The target is a restriction endonuclease type IV Mrr domain-containing protein from the Terrabacteria group.

Target sequence: MQAIPTGPAHATDYHRAVEALLTALFYPALDQPHREFPIHDGRKRIDITYTNTANCGFFDWVNRIQMAPAPNVFVECKNYGRELSNPETDQLSGRFSPLRGRVGLLVYRGYGDKDLLISRCRDTALDNRGFIIVLDDADLEELVNARKQNPYSVAFDLLRQRFDQLV

Starting minibinder: MSEEEEEDGDFVVDIVFGGTDDSREALYKALIEVFDLIDSDLSDEEAFNKIREIVSKYIPEDEDFPFVVWIFFNLYRYYRRRRRRR

Computed backbone of the complex, before any changes:
């Protein structure tokens, strides 16, 4: 992740690498990634949607929560060298629906006040607009390290801890 | 192996394995051989066994070995699917 520079010129490389990493990391809990492009303006935005195929662990558990259905899990990647704010969280929550799913991951480079970003995600959850788990580069490394300890586990304890901060 | 796959592979080895230059080179060579399997019409069981064999040629069977085999198998499946979508 740190080998890819921030900024719009490197956003496609960043998104491709994040998709490859998360697909490899989350299997077999999440699978069948596909990309969606916004239909507005001439600048493309690459979003990832996973099918939730979990039968245990975090993604199975969260999908059993009545107010947090997750038959799909949405991923928004922001390769910004600056702080994220409300438009970024609103973009992800705008994809949520009761039928498609209300859980998403906001993957970013970690610039700015992370606690403030999490607080905004808590506001989104309190407003019943869905559940957004934020992950920066260090969080991705932590998920990898947990897989090193047990390569077949789909518990993803960091994700559970982040989800618990929202409720 | 496409230019995108080479760039992604280099990136993944750097991030996932976080190794020294020694470990990095061996893991990258193993991943190249793993990606050569993508067009080989293998079952998942056959592919997993071949990937385990490939990885064993490049790194010792220590505590990280199952993790490397598992992650390389998952990357193989991801890029196999990407090639099929085209």
């Amino acid at each position: 992740m740190q080998a890819i520079p921030t900024g719009p010129a490197h956003a496609t490389d960043y998104h491709r690498a994040v998709e490859a990493l998360l697909t490899a990391l989350f299997y077999p809990a999440l699978d069948q990634p596909h990309r969606e492009f916004p239909i507005h303006d001439g600048r493309k935005r690459i979003d990832i949607t996973y099918t939730n195929t979990a039968n245990c662990g975090f993604f199975d558990w969260v999908n059993r929560i009545q107010m947090a259905p997750a038959p799909n899990v949405f991923v928004e990647c922001k390769n910004y060298g600056r702080e994220l704010s409300n438009p970024e969280t609103d973009q992800l929550s705008g994809r949520f629906s009761p039928l498609r799913g209300r859980v998403g991951l906001l993957v970013y480079r970690g610039y700015g006040d992370k606690d403030l970003l999490i607080s905004r995600c808590r506001d989104t959850a309190l407003d019943n607009r869905g559940f957004i788990i934020v992950l920066d580069d260090a969080d991705l490394e932590e998920l990898v390290n947990a897989r090193k300890q047990n390569p077949y586990s789909v518990a993803f304890d960091l994700l559970r801890q982040r989800f618990d901060q929202l409720v | 192996m496409s230019e995108e796959e080479e760039e992604d592979g280099d990136f993944v080895v750097d991030i996932v394995f976080g190794g020294t230059d020694d470990s990095r080179e061996a893991l990258y060579k193993a991943l190249i051989e793993v990606f050569d399997l993508i067009d080989s019409d293998l079952s998942d069981e056959e592919a997993f066994n071949k990937i385990r064999e490939i990885v064993s040629k490049y790194i010792p069977e220590d505590e990280d070995f199952p993790f490397v085999v598992w992650i390389f198998f998952n990357l193989y499946r991801y890029y196999r699917r990407r090639r099929r979508r085209r």

Every structure and outcome here is computed, and no binding has been measured.

Problem: The reference is the best design so far, initially the starting binder. Its Phe11 rests on target Met1, Ile4 and Ala17, its Ile15 meets target Met1 and Leu21, and its Val68 has no steady contact. Would the F11W/I15K/V68L variant be predicted to bind better or worse?

Solution: Much worse, in the prediction, with no reliable placement on the target. Lysine brings charge to a nonpolar patch and tryptophan adds bulk, and either could be responsible.

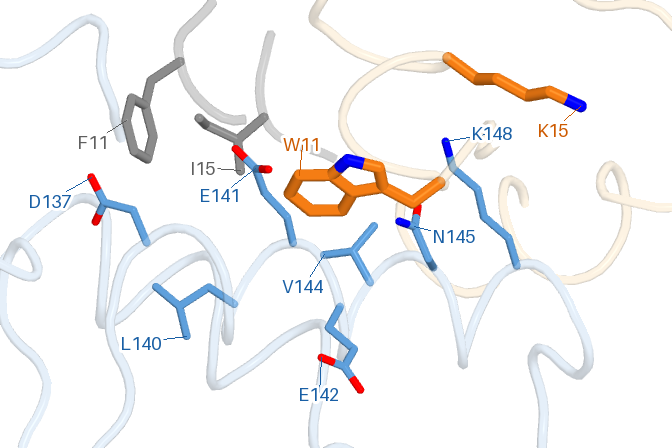
F11W and I15K overlaid on the reference pose near target Leu140, Glu141 and Val144, with old side chains gray, new ones orange and target residues blue. Dashes in these pictures mark polar contacts in a single prediction; a bond that most other predictions lack is treated as absent in the text.

Problem: Binder Glu4 lies against target Arg16, and binder Arg82 sits near the like-charged target Arg35. Binder Tyr78 hydrogen-bonds to target Glu19 and contacts Ala20, Thr23 and Pro33. Is E4G/Y78F/R82Y a tighter or looser binder in the model?

Solution: Predicted looser, and its docking is uncertain. Phenylalanine lacks the hydrogen-bonding hydroxyl and glycine can destabilize a helix, which may outweigh any relief of charge repulsion.

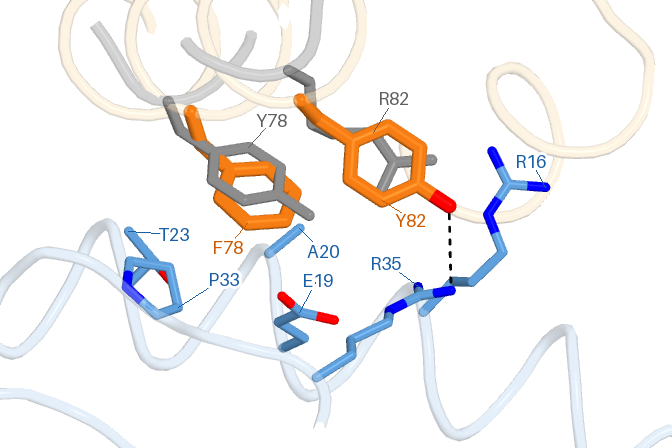
Y78F and R82Y beside target Glu19, Thr23 and Arg35.

Problem: Binder Leu75 covers target Ala24, and binder Arg81 forms a salt bridge with target Asp31. Does L75Y/R81S make the modelled binder less effective?

Solution: Yes, it is predicted to be far less effective, with no dependable pose. Tyrosine may be too large for the space over Ala24, and serine cannot supply a salt bridge.

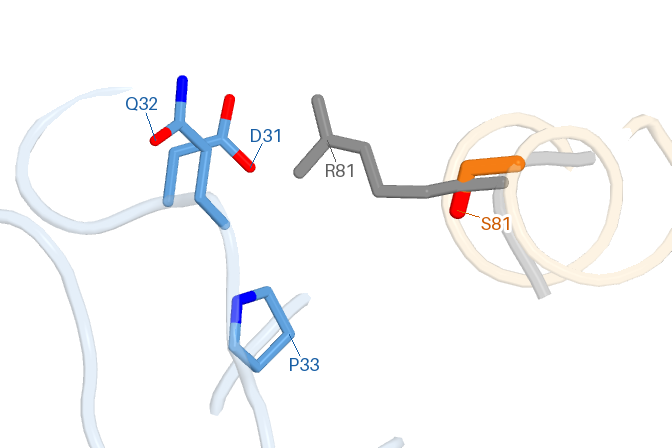
R81S overlaid on the reference pose by target Asp31, Gln32 and Pro33.

Problem: Binder Phe17 grazes target Lys148. Binder Asn74 hydrogen-bonds to the backbone of target Ala24 and leans on Tyr27, while binder Leu75 also touches Ala24. Evaluate F17Y/N74G/L75R.

Solution: It is expected to underperform the reference badly, and no convincing complex emerges. Losing the asparagine's hydrogen bond and putting charge against a methyl group are both plausible causes.

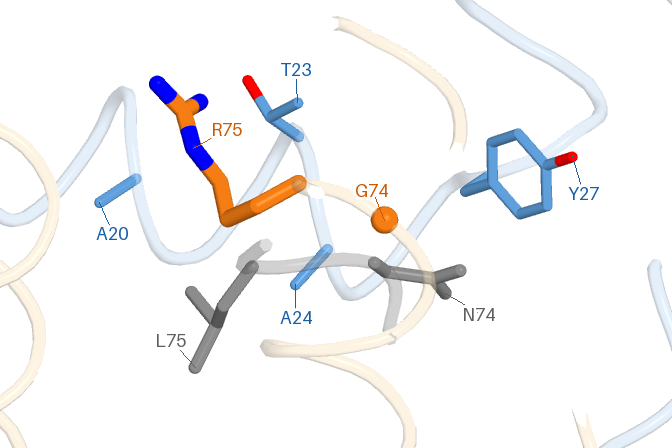
L75R and N74G near target Ala20, Thr23, Ala24 and Tyr27.

Problem: Binder Asp8 pairs with target Arg16, and binder Tyr78 spans target Glu19, Ala20, Thr23 and Pro33. What is the likely effect of D8Y/Y78K?

Solution: A large predicted loss in binding, with the pose unresolved. Tyrosine cannot pair charges with Arg16, and a flexible lysine may cover the surface around Thr23 less well than a ring.

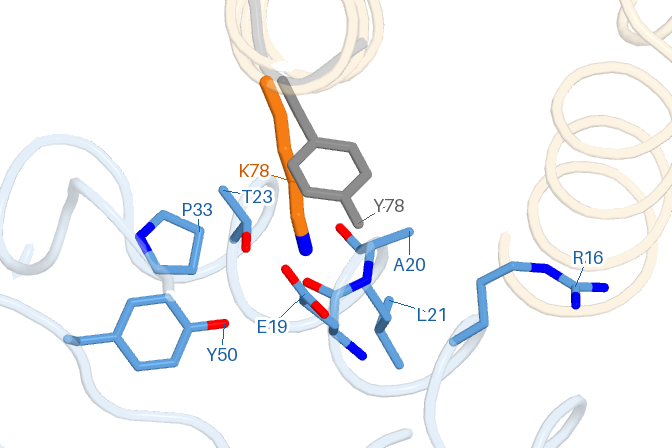
Y78K overlaid on the reference pose near target Glu19, Thr23 and Pro33.

Problem: Binder Glu4 touches target Arg16, and binder Pro66 brushes target Pro151. Binder Trp70 contacts target Tyr27, Pro151 and Tyr152, hydrogen-bonding to the Pro151 backbone. Should we expect E4W/P66Y/W70Y to bind worse than the reference?

Solution: Yes, the prediction is worse, and the binder finds no clear seat. New bulk at positions 4 and 66 or a poorly fitting ring at 70 could contribute.

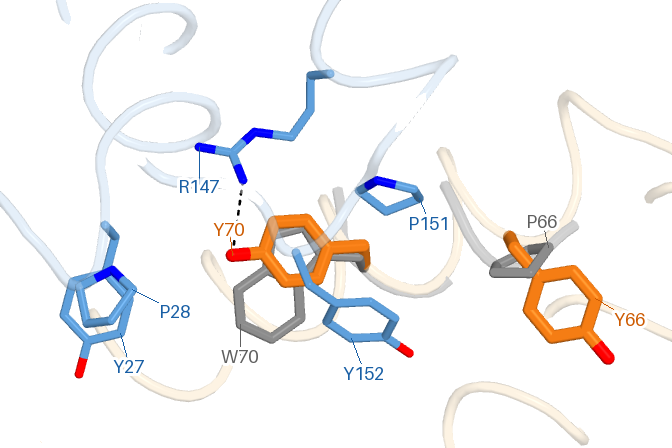
W70Y and P66Y beside target Tyr27, Pro151 and Tyr152.

Problem: Binder Phe67 lies across target Arg147, Lys148 and Pro151, and binder Glu4 meets target Arg16. Would E4W/F67R be predicted to bind better or worse?

Solution: Far worse by prediction, without a trustworthy pose. Arginine at 67 would face two positive side chains, so repulsion is a reasonable guess, though E4W may share the blame.

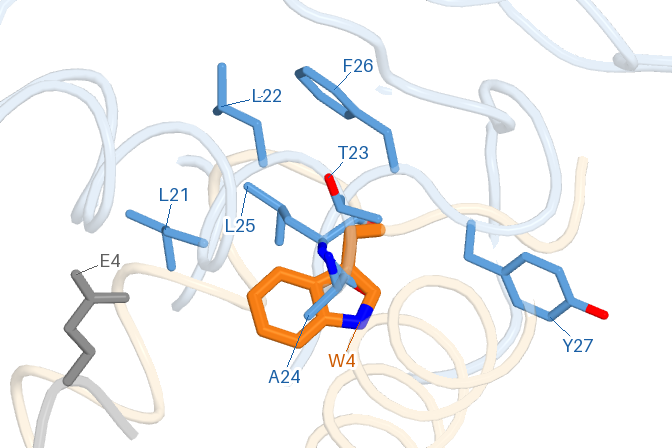
E4W overlaid on the reference pose, with target residues Leu21 through Tyr27.

Problem: Binder Phe11 contacts target Met1, Ile4 and Ala17, while binder Tyr78 donates a hydrogen bond to target Glu19. Is F11W/Y78H tighter or looser in the model?

Solution: Predicted much looser, and its placement is unreliable. Both variants containing Trp11 fare badly, hinting at crowding, but the histidine's effect cannot be separated here.

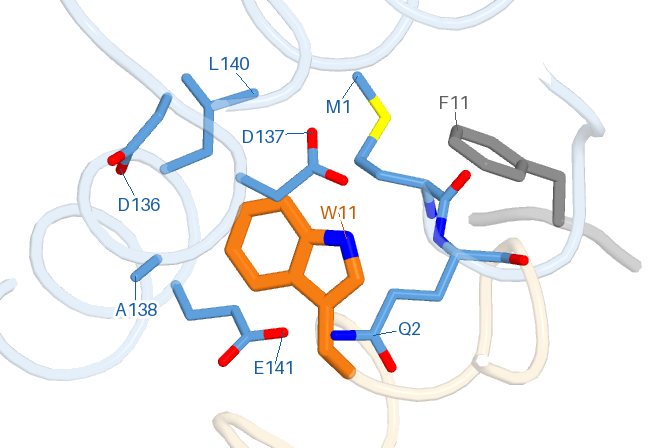
F11W overlaid on the reference pose near target Met1, Asp137 and Leu140.

Problem: Binder Ile71 only skims target Ala24, and binder Phe11 sits on target Met1, Ile4 and Ala17. Does F11V/I71L make the modelled binder less effective?

Solution: Yes, it is predicted to be less effective, with no settled docking. Valine may underfill a site that tryptophan overfills, although Leu71 could also matter.

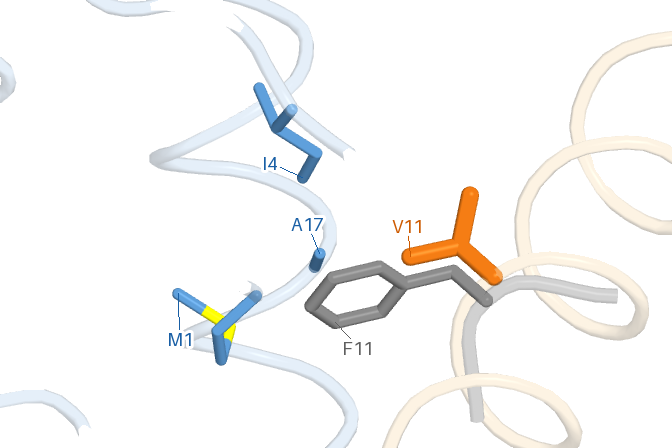
F11V facing target Met1, Ile4 and Ala17.

Problem: Binder Glu4 rests on target Arg16, and binder Ile15 touches target Met1 and Leu21. Evaluate E4Q/I15F.

Solution: It is expected to outperform the reference by a wide margin, and it becomes the new reference. Phe15 keeps both contacts and also reaches target Leu140, Glu141 and Val144. Binder Val12 now meets target Ala20, while Gln4 only grazes Arg16. The larger ring probably fills a mostly nonpolar hollow between target helices, though neither swap is tested alone.

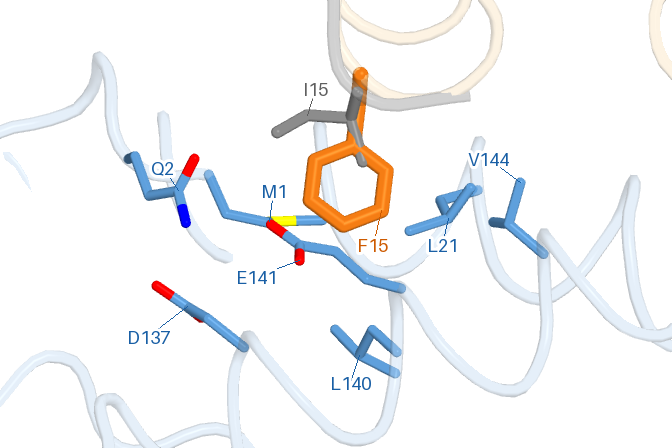
I15F among target Met1, Leu21, Leu140, Glu141 and Val144.

Problem: Binder Asp8 forms a salt bridge with target Arg16. Binder Trp70 contacts target Tyr27, Tyr152 and the Pro151 backbone, and binder Tyr78 spans target Glu19, Ala20, Thr23 and Pro33. What is the likely effect of D8E/W70Q/Y78H?

Solution: A predicted gain in binding, so these swaps join the reference. All three positions lose contacts: Glu8 touches Arg16 without the salt bridge, Gln70 skims target Arg147, Pro151 and Tyr152, and His78 keeps just Thr23. Binder Val16 also loses a backbone hydrogen bond to target Lys148.

However, binder Asp64 gains a salt bridge to Lys148, and binder Arg77 and Arg81 gain hydrogen bonds to target Tyr27 and the Pro33 backbone, respectively. Smaller side chains may let their helix settle more favorably. His78's presence here also points to Trp11 as the likelier liability in F11W/Y78H.

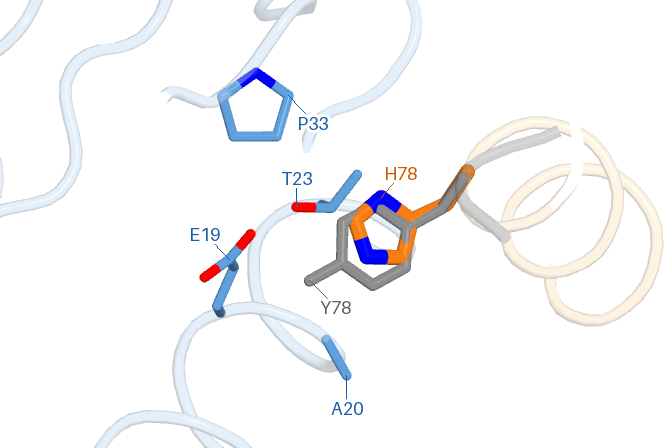
Y78H beside target Glu19, Ala20, Thr23 and Pro33.

Problem: Binder Glu8 touches target Arg16, binder Phe15 fills the hollow by target Leu21 and Leu140, and binder Arg82 now pairs with target Glu19. Should we expect E8L/F15Y/R82Y to bind worse?

Solution: Yes, much worse in the prediction, with no credible pose. The variant may bury a hydroxyl among nonpolar groups, and it also gives up the charge that pairs with Glu19.

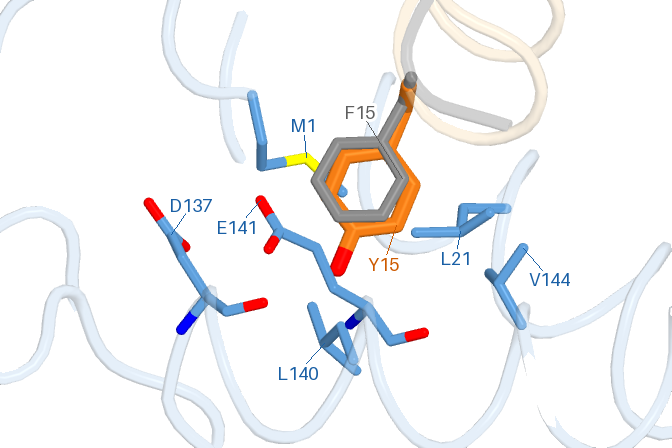
F15Y overlaid on the reference pose among target Met1, Leu21, Leu140 and Val144.

Problem: Binder Gly18 and Ser40 lie in loops, and neither steadily touches the target. Would G18P/S40Q be predicted to bind better or worse?

Solution: Far worse, as modelled, and the docking becomes uncertain. Contacts do not explain this. Proline may forbid a backbone shape that glycine allows just after the first helix.

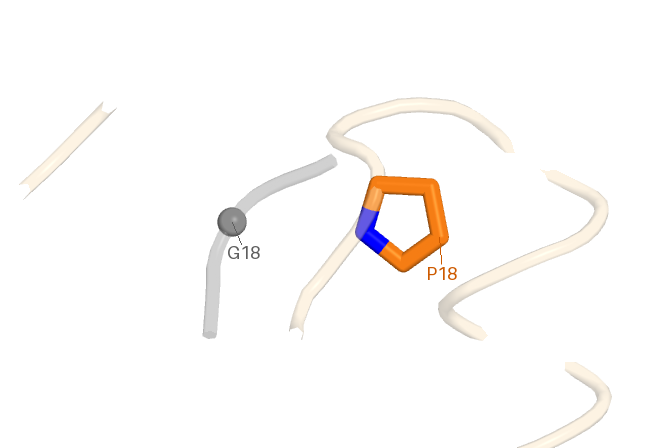
G18P overlaid on the reference pose, with no target residue close enough to draw.

Problem: Binder Arg77 lies against target Tyr27, hydrogen-bonds to it and pairs with target Asp31. Binder Arg81 contacts target Gln32 and the Pro33 backbone. Is R77A/R81K tighter or looser in the model?

Solution: Predicted much looser, with a shifted pose. Ala77 makes no steady contact, and Lys81 takes over the salt bridge to Asp31. Charge pairing alone seems unable to replace the arginines' packing and hydrogen bonds.

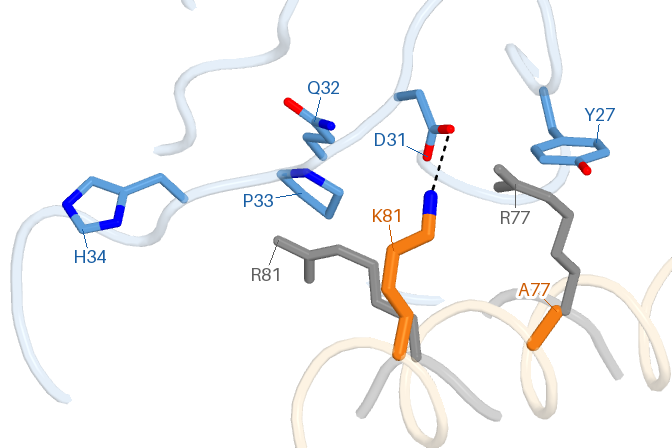
R81K and R77A near target Tyr27, Asp31, Gln32 and Pro33.

Problem: Binder Asp14 and Ser23 sit in helices and binder Asp41 in a loop, all without steady target contacts. Does D14Q/S23L/D41G make the modelled binder less effective?

Solution: Yes, it is predicted to be less effective. The new residues make no steady contacts either. Binder His78 gains target Ala20, but binder Phe15 loses target Met1 and binder Arg77 loses its hydrogen bond to target Tyr27. The effect is presumably indirect.

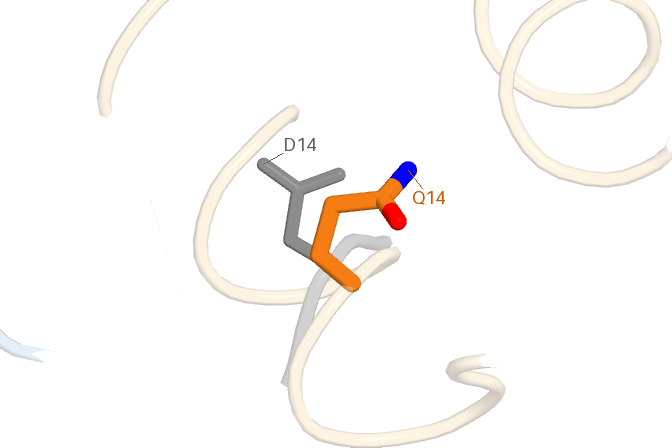
D14Q, with no target residue near enough to show.

Problem: Binder Glu8 meets target Arg16, binder Pro66 brushes target Pro151 and Tyr152, and binder Arg77 engages target Tyr27 and Asp31. Evaluate E8W/P66D/R77N.

Solution: It is expected to fall far short of the reference, and no reliable complex forms. Asparagine is short and neutral, so it probably cannot serve both Tyr27 and Asp31. Removing the acid beside Arg16 may also cost something.

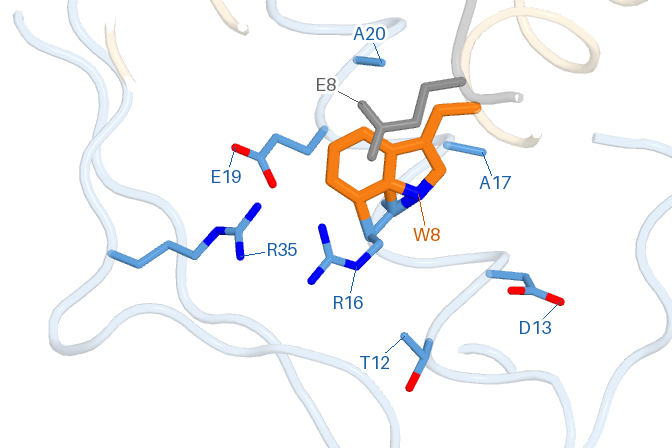
E8W near target Asp13, Arg16 and Ala17.

Problem: Binder Gln70 lightly touches target Arg147, Pro151 and Tyr152, and binder His78 rests on target Thr23. What is the likely effect of Q70D/H78N?

Solution: A large predicted loss in binding, with the pose in doubt. These sparse contacts explain little, though aspartate and asparagine both favor helices less than the residues they replace.

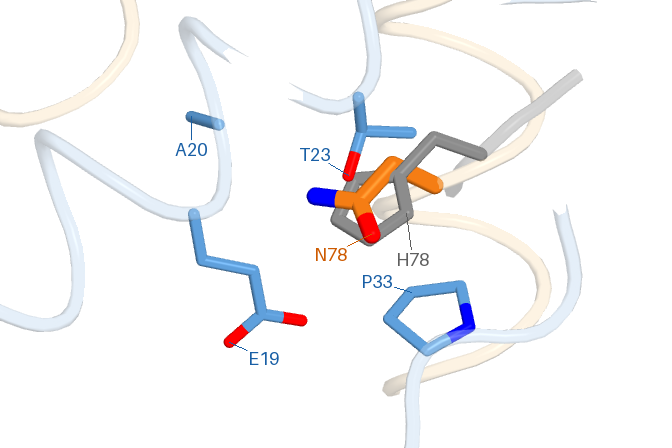
H78N beside target Glu19, Ala20, Thr23 and Pro33.

Problem: Binder Phe15 contacts target Met1, Leu21, Leu140, Glu141 and Val144, while binder Asn74 hydrogen-bonds to the backbone of target Ala24. Should we expect F15L/N74D to bind worse?

Solution: Yes, the prediction is much worse, with no secure placement. Leucine may underfill the hollow, and aspartate cannot donate a hydrogen bond to a backbone carbonyl as asparagine can.

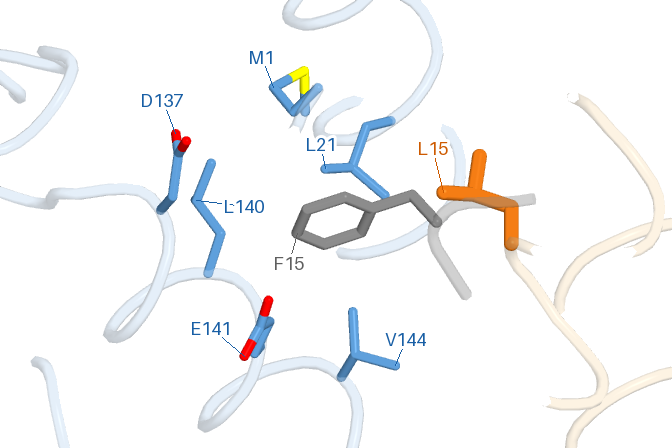
F15L overlaid on the reference pose among target Met1, Leu21, Leu140 and Val144.

The best design overall carries E4Q/D8E/I15F/W70Q/Y78H. It has a confidently modelled interface and is predicted to bind far better than the start.

Final binder: MSEQEEEEGDFVVDFVFGGTDDSREALYKALIEVFDLIDSDLSDEEAFNKIREIVSKYIPEDEDFPFVVQIFFNLYRHYRRRRRRR

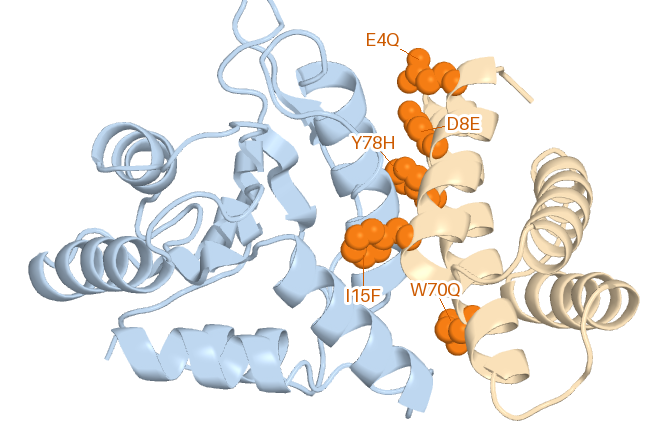
The final complex, with the target pale blue, the binder pale orange and the side chains that differ from the start as orange spheres.

Because the swaps come in groups, preferences at single positions remain inferences. On the binder's first helix, the predictions favor phenylalanine at 15, reaching from target Met1 and Leu21 to Leu140 and Val144, and at 11, over target Ala17. Nonpolar Val12 and Val16 support them, with polar Gln4 and acidic Glu8 beside target Arg16.

On the fourth helix, they favor Asp64 and aromatic Phe67 at target Lys148, and aliphatic Ile71 and Leu75 around target Ala24, whose backbone takes a hydrogen bond from binder Asn74. Binder arginines at 77, 81 and 82 serve target Tyr27 and Asp31, Gln32 and Pro33, and Glu19, respectively. Glutamine at 70 and histidine at 78 suffice in place of larger aromatics.

The predictions argue against resizing binder Phe11, putting charge or a hydroxyl at 15, placing positive charge at 67 or 75, replacing Asn74 or shortening the arginines. Even positions without steady target contact, such as binder Gly18, deserve caution.